# Reshaping an antibody against a PilZ domain-containing protein

The target, a PilZ domain-containing protein: MSEDSRTEQRRRTLKGGKIVFNDGFSTFDCTIRNLSEGGAKLLVASPVGIPKRFRLALDDGRSFDCETAWLGDGEIGVKFVTSD

The starting antibody Fv (heavy-chain residues marked H:, light-chain L:, target unprefixed, each chain numbered sequentially): VH: EVQLQESGPSLVKPSQTLSLTCSVTGDPVSVNLLSWIRKFPGNKLEYMGYIDNNGDTLYHPSLKSRISITRDTSKNQYYLQLNSVTTEDTATYYCASGVLYVWGAGTTVTVSS VL: DIVLTQSPATLSVTPGDSVSLSCRASQSISNDLHWYQQKSHESPRLLIKYAKYLESGIPSRFSGSGSGTDFTLSINSVETEDFGMYFCQQSYEELLTFGGGTKLEIK

The predicted pose of the binder on its target:
Amino acid sequence: MSEDSRTEQRRRTLKGGKIVFNDGFSTFDCTIRNLSEGGAKLLVASPVGIPKRFRLALDDGRSFDCETAWLGDGEIGVKFVTSD
Amino acid sequence: EVQLQESGPSLVKPSQTLSLTCSVTGDPVSVNLLSWIRKFPGNKLEYMGYIDNNGDTLYHPSLKSRISITRDTSKNQYYLQLNSVTTEDTATYYCASGVLYVWGAGTTVTVSS
Amino acid sequence: DIVLTQSPATLSVTPGDSVSLSCRASQSISNDLHWYQQKSHESPRLLIKYAKYLESGIPSRFSGSGSGTDFTLSINSVETEDFGMYFCQQSYEELLTFGGGTKLEIK
């Protein structure tokens, strides 16, 4: 796990979002805690059932393809897996 | 499907501590952050703060010396404590989930001698 | 603190009229502006998130626009159930703030 994602300037936020998988048929609510160019920290009620790869849909209209980088109690760290 | 319900006293005397409970039912596993908001007479809304799943809190600066937000995950309950109340704390108190997408019904608290 | 100023304070209309409600922020808040409706004896209900995205279950006669400092909530053809209070709220900062509200009432 790279220190680079933790050293980027990140503004603490209260943005809503959804973890989307199963071809869009399954979603979990999340709160985006920190957002950077390469990744994010998400608050989730439970990490149970969240796949390794998923699409993160922010309520502000942005979306990202994601891979989980680490799992915690009530939160997950993700990397964005697509580049522009 | 998430339901939130506030409970606690409707009348508190000045200088006492206001203690409120927010109970979460329906889908408590979808709540990852819980906020408290109050509405004063005259329809002014004030965001009081939150507690998240890690126990981290944020408090409104004007309340920081008097406010405590806590939780009991085994009961799916969240608590607001406001110390040293005055009549200016008279308001309707709400809890809300996430980024305020779901709100409780609200509970009106009057601070009066 | 980010101050949100709503205008007008009261808007009196007849059902069927179309109306616009204004919210101005004291600094740029990008599109981090949300609209709520609150009827008497009810809790607030989210209508619009992030300036323009209609919340699920909200009628399409509601719409939002704006960015930066100036935001508008529009109601095309007001219905009787639409009367009540309307609040804007910013989430640009974690310390969330609300506008003072606009009361939409029957003429």

Every structure here, and every gain or loss in binding, is a computational estimate rather than a measurement.

## 1. H:N32L and H:V99I

Swapping in H:N32L and H:V99I is predicted to weaken binding relative to the starting design. In CDR-H1, H:N32 hydrogen-bonds to T31 and rests against L43 and V44, while H:V99 in CDR-H3 lies against L14 and K15. The mutant cannot be placed reliably on the target, so neither replacement can be singled out.

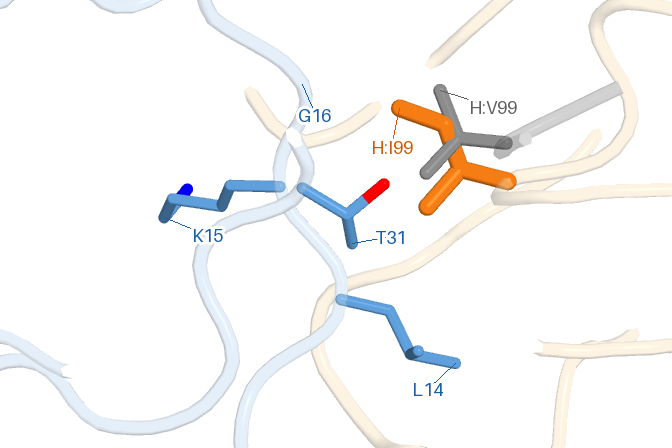
H:V99I near target L14, K15, G16 and T31, with the old side chain gray, the new one orange and target residues blue. Each close-up shows one of several predicted models, with close polar atoms joined by dashes; only those that persist from model to model count as bonds in the text.

## 2. L:Y50L and L:E94N

With L:Y50L and L:E94N, the antibody is expected to bind far more loosely. The ring of L:Y50 in CDR-L2 lies against D59 and D60, and L:E94 in CDR-L3 forms salt bridges with R12 and R33. No dependable pose emerges, but giving up both a broad ring and a charge suited to arginines could plausibly be costly.

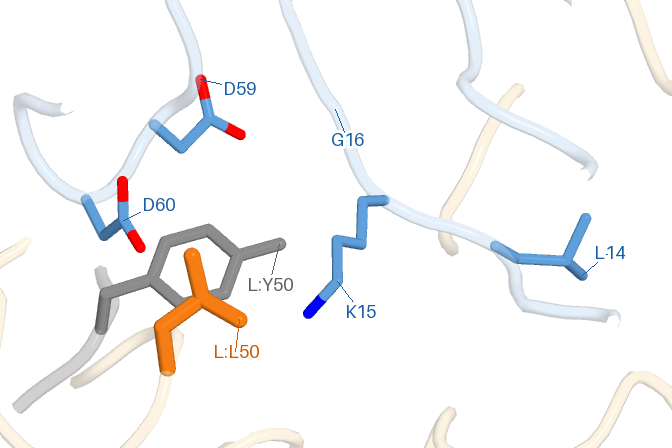
L:Y50L near target K15, D59 and D60.

## 3. L:Y50F and L:Y53T

The computed effect of L:Y50F with L:Y53T, both in CDR-L2, is unfavorable. Phenylalanine keeps the tyrosine's contact with D59 and D60, but the short threonine no longer reaches D60 and G61 as L:Y53 does. That lost packing may explain the drop, although the missing hydroxyl at position 50 could also matter.

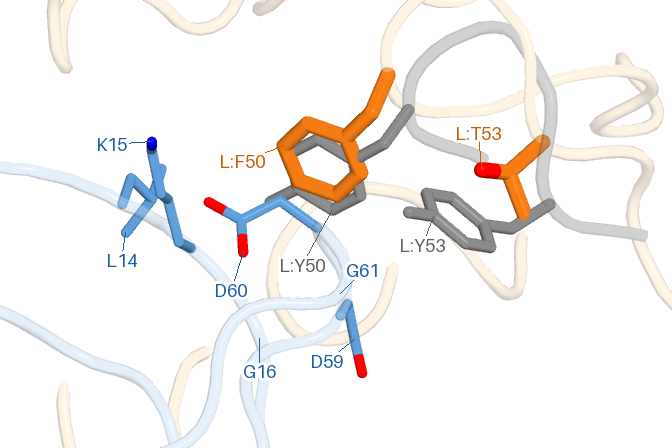
L:Y50F and L:Y53T near target D59, D60 and G61.

## 4. H:V29I and H:L33N

Set H:V29I and H:L33N against the best design so far, still the starting one, and the prediction is weaker binding. Both sit in CDR-H1, where position 29 only grazes A45 before and after. H:N33 gains a hydrogen bond to T31 but gives up the leucine's contact with L14, suggesting that hydrophobic packing is worth more here.

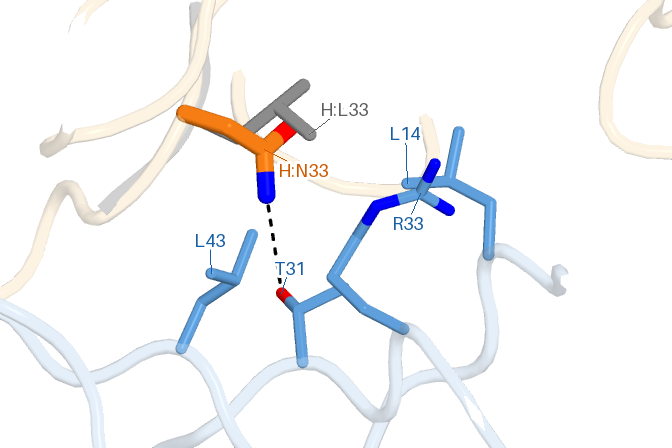
H:L33N near target L14 and T31.

## 5. H:L33I and H:V99Y

In this model, H:L33I and H:V99Y appear to make the antibody a better binder. H:I33 keeps L14 and adds R33. H:Y99 retains valine's contacts with L14 and K15, extends over G16 and T31, and hydrogen-bonds to T31. A ring with a polar tip seems well suited to these strand residues, though the replacements share the credit.

Elsewhere, L:N31 gains a hydrogen bond to the D60 backbone, while H:N32 and H:N53 lose their hold on V44, and H:D52 on L43. Both replacements are carried forward.

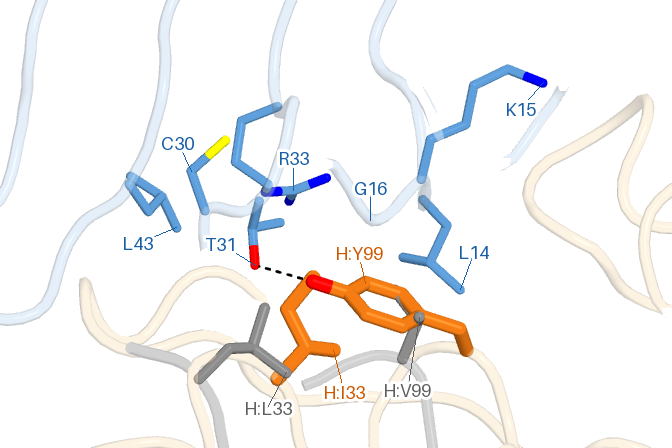
H:V99Y and H:L33I near target L14, K15, G16, T31 and R33.

## 6. H:N32L and L:E93D

Bringing in H:N32L and L:E93D should strengthen binding, according to the prediction. Leucine gives up asparagine's hydrogen bond to T31 but settles against C30, L43, V44 and A45, a nonpolar patch that suits it. H:D52 also regains L43.

Position 93 in CDR-L3 has no lasting target contact either way, so leucine is the likelier contributor, though it is not tested alone. Mutant 1 also had it, with a different partner and background. Both replacements join the best design so far.

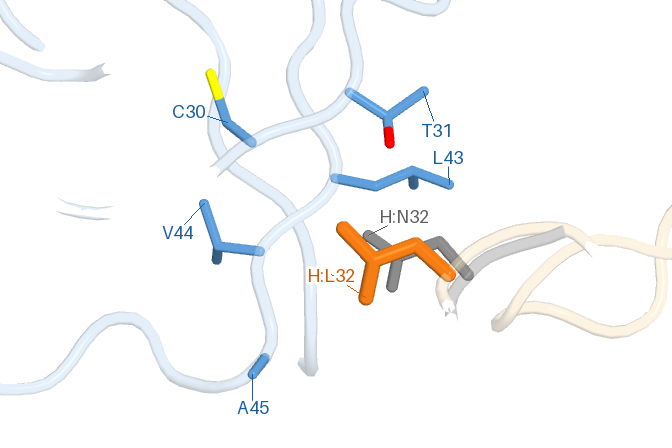
H:N32L near target C30, T31, L43, V44 and A45.

## 7. L:Y92N and L:E94D

Once L:Y92N and L:E94D enter CDR-L3, modelled binding becomes much looser. Position 92 has no persistent contact before or after. L:E94 rests against R12 and L14 at this stage, whereas aspartate holds neither. The antibody shifts, and H:L32 loses L43. Since the charge is preserved, glutamate's extra reach may be what is missing.

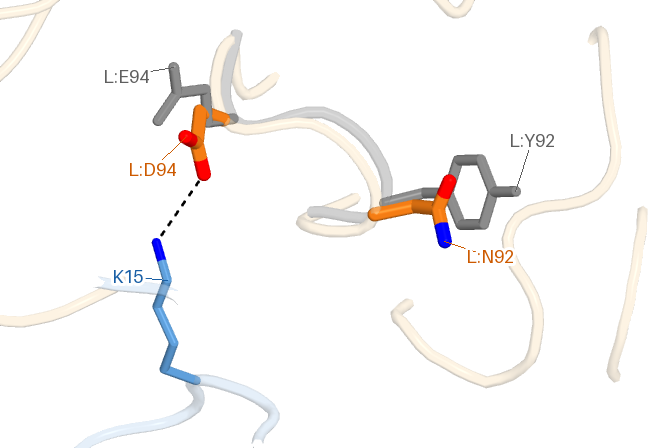
L:E94D and L:Y92N with target K15, the old binder laid onto the new pose.

## 8. H:Y50H

The predicted effect of H:Y50H is strongly unfavorable. This CDR-H2 tyrosine hydrogen-bonds to R12 and R33 and lies against L14 and R33. Histidine keeps only L14, probably because it is too short to reach the arginines. H:I33 also loses L14, and relief of a like-charge approach between L:D32 and D60 does not compensate. As a lone replacement, it points directly to the tyrosine's importance.

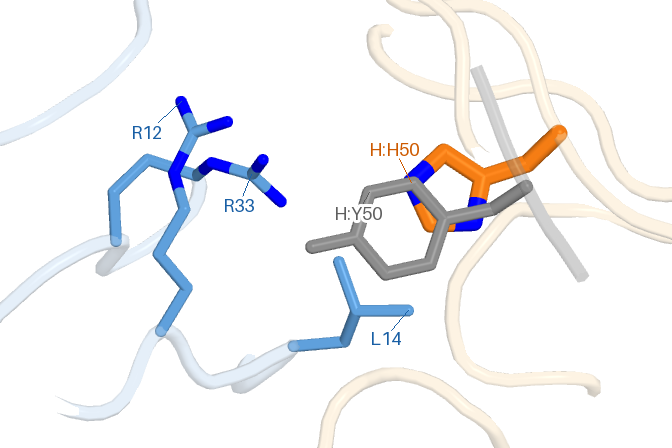
H:Y50H near target R12, L14 and R33.

## 9. L:E94H and L:L96Y

L:E94H with L:L96Y, compared with the best design so far, comes out far weaker in the prediction. Both original CDR-L3 residues touch L14, and L:E94 also touches R12. Histidine removes a negative charge beside arginines, and tyrosine may crowd L14, but without a trustworthy pose these remain guesses.

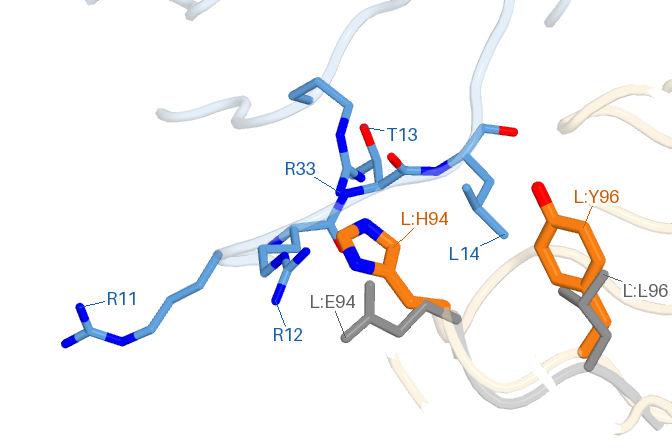
L:E94H and L:L96Y near target R12, L14 and R33, the mutant laid onto the earlier design's pose.

## 10. H:I33L and L:Y53R

In the model, H:I33L and L:Y53R leave the antibody much worse at binding. H:I33 sits against L14, R33 and L43, while L:Y53 only brushes D59, D60 and G61. Arginine looks like a natural partner for those aspartates, yet the mutant finds no convincing pose. The contacts cannot say whether the new charge or the return to leucine is responsible.

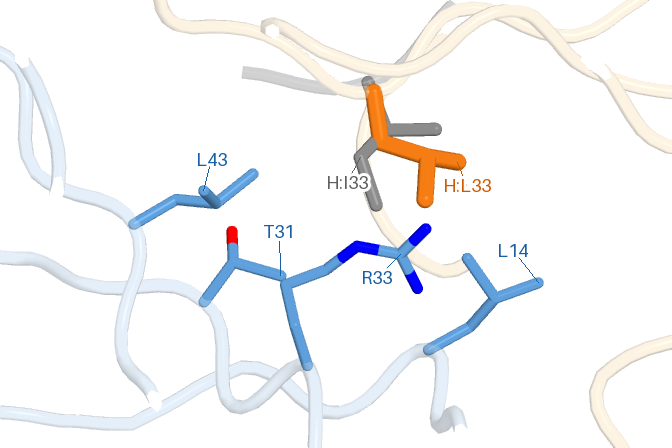
H:I33L near target L14, R33 and L43, the mutant laid onto the earlier design's pose.

## 11. H:Y50F and L:Y53W

Swapping in H:Y50F and L:Y53W is expected to give a far weaker binder. Tryptophan stays as marginal as L:Y53, skimming D59 and D60. H:F50 keeps L14 but loses both arginines, the pose moves, and H:L32 leaves L43. Alongside mutant 8, this suggests that a ring alone is insufficient at H:Y50, and that its hydroxyl matters.

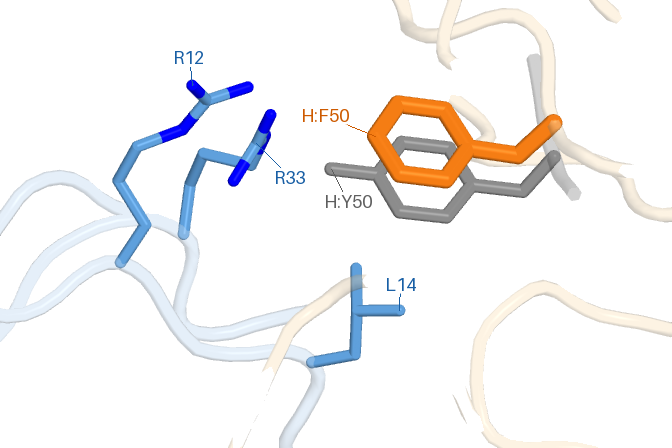
H:Y50F near target R12, L14 and R33.

## 12. H:N53Y and H:Y99A

With H:N53Y and H:Y99A in place, predicted binding falls sharply. H:N53 in CDR-H2 makes only glancing contact with L43 and V44, whereas H:Y99 spans L14, K15, G16 and T31. No pose can be trusted. Alanine could hardly replace that surface or the hydrogen bond to T31, though added bulk at position 53 may hurt too.

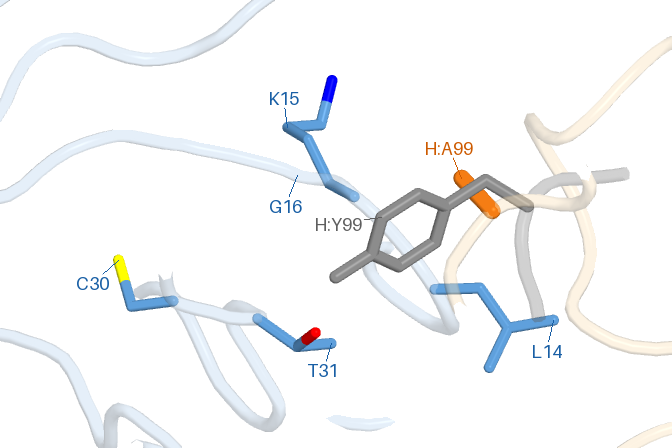
H:Y99A near target L14, K15, G16 and T31.

## 13. H:L32W

The computed effect of H:L32W on binding is unfavorable. Tryptophan keeps leucine's contacts with C30, L43, V44 and A45 and adds D29, but H:D52 loses L43. The large ring may disturb the neighboring fit, so covering more of the target need not help.

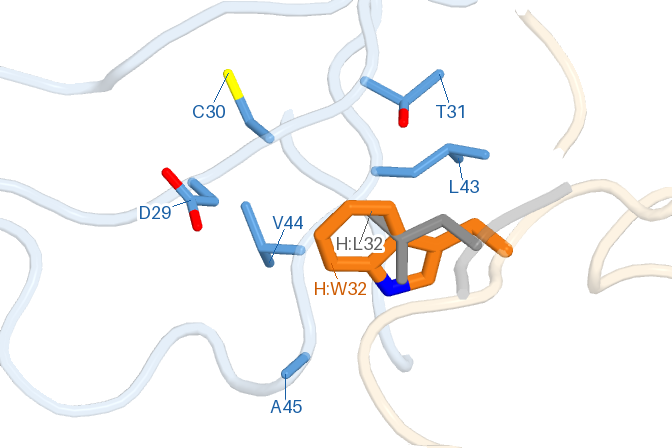
H:L32W near target D29, C30, L43, V44 and A45.

## 14. H:G98T and L:Y92T

Against the best design so far, H:G98T with L:Y92T is predicted to be much weaker. H:G98 in CDR-H3 just grazes L14, and threonine adds only a faint touch on T31. Position 92 has no stable contact with either side chain. The contacts do not explain the loss, though replacing glycine could strain the loop.

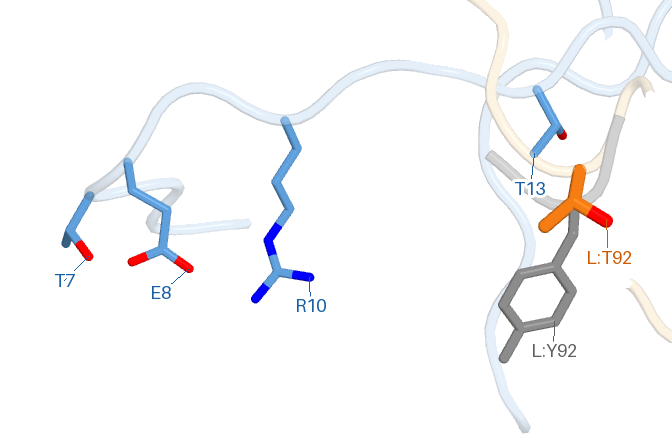
L:Y92T near target T7, E8, R10 and T13.

## 15. H:N54T

In this model, H:N54T appears to improve binding. The CDR-H2 asparagine hydrogen-bonds to E75, while threonine only brushes L43, D73 and E75. Its neighbor H:N53, however, gains a hydrogen bond to the G74 backbone. The benefit may be indirect, with threonine letting the loop settle more favorably. The replacement is kept.

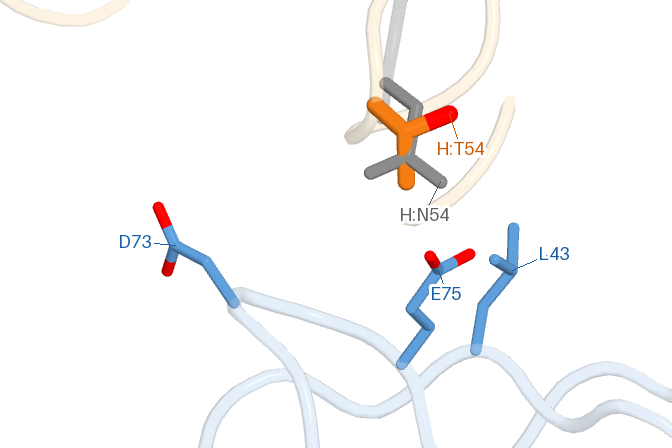
H:N54T near target L43, D73 and E75.

## 16. H:V29E and H:D56E

Introducing H:V29E and H:D56E is predicted to weaken binding. In CDR-H2, H:D56 scarcely reaches R12 and R33, and the longer glutamate forms a salt bridge with R12. Position 29 still only grazes A45. The contacts leave the drop unexplained, though a charge in place of valine might unsettle CDR-H1.

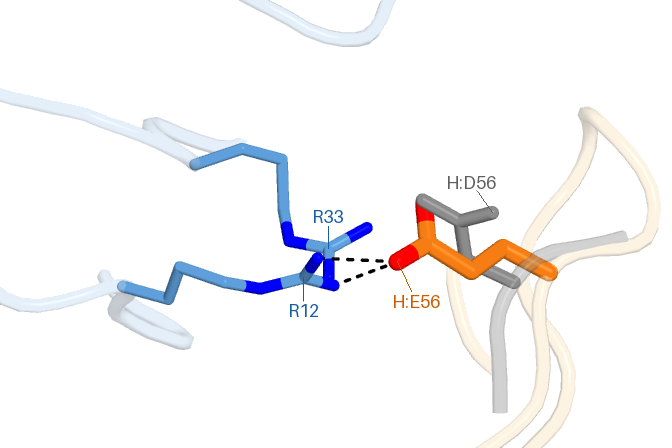
H:D56E near target R12 and R33.

## The overall best design

Mutant 15 is the best overall, carrying H:N32L, H:L33I, H:N54T, H:V99Y and L:E93D. It is predicted to bind far better than the starting antibody, with a confidently modelled interface.

Its sequence: VH: EVQLQESGPSLVKPSQTLSLTCSVTGDPVSVLILSWIRKFPGNKLEYMGYIDNTGDTLYHPSLKSRISITRDTSKNQYYLQLNSVTTEDTATYYCASGYLYVWGAGTTVTVSS VL: DIVLTQSPATLSVTPGDSVSLSCRASQSISNDLHWYQQKSHESPRLLIKYAKYLESGIPSRFSGSGSGTDFTLSINSVETEDFGMYFCQQSYDELLTFGGGTKLEIK

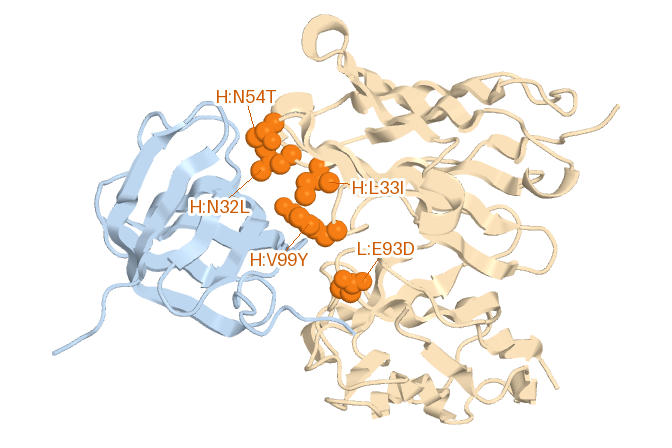
The final complex, with the target pale blue, the binder pale orange and the side chains that differ from the start as orange spheres.

## What this target wants

The predictions favor hydrophobic side chains of moderate size in CDR-H1: H:L32 on the patch formed by C30, L43, V44 and A45, and H:I33 against L14 and T31. L:L96 also rests on L14. They favor tyrosines where both a ring and a hydroxyl can be used, with H:Y50 engaging R12, L14 and R33, and H:Y99 covering L14 through G16 while hydrogen-bonding to T31 and the C30 backbone.

Acidic residues meet the target's positive charges: H:D52 pairs with R33, L:E94 with R12 and R33, and L:D32 with K15. The D59 and D60 loop takes packing from L:Y50 and hydrogen bonds from H:Y101 and L:N31. Threonine is preferred to asparagine at heavy position 54, beside H:N53 and its bonds to the V44 and G74 backbone.

The clearest things to avoid, by these predictions, are histidine in place of H:Y50 and tryptophan in place of H:L32. Every mutant that alters L:E94, L:Y53 or L:Y92 also fares worse, though always with a second replacement. An added salt bridge or a wider contact surface does not by itself ensure better predicted binding.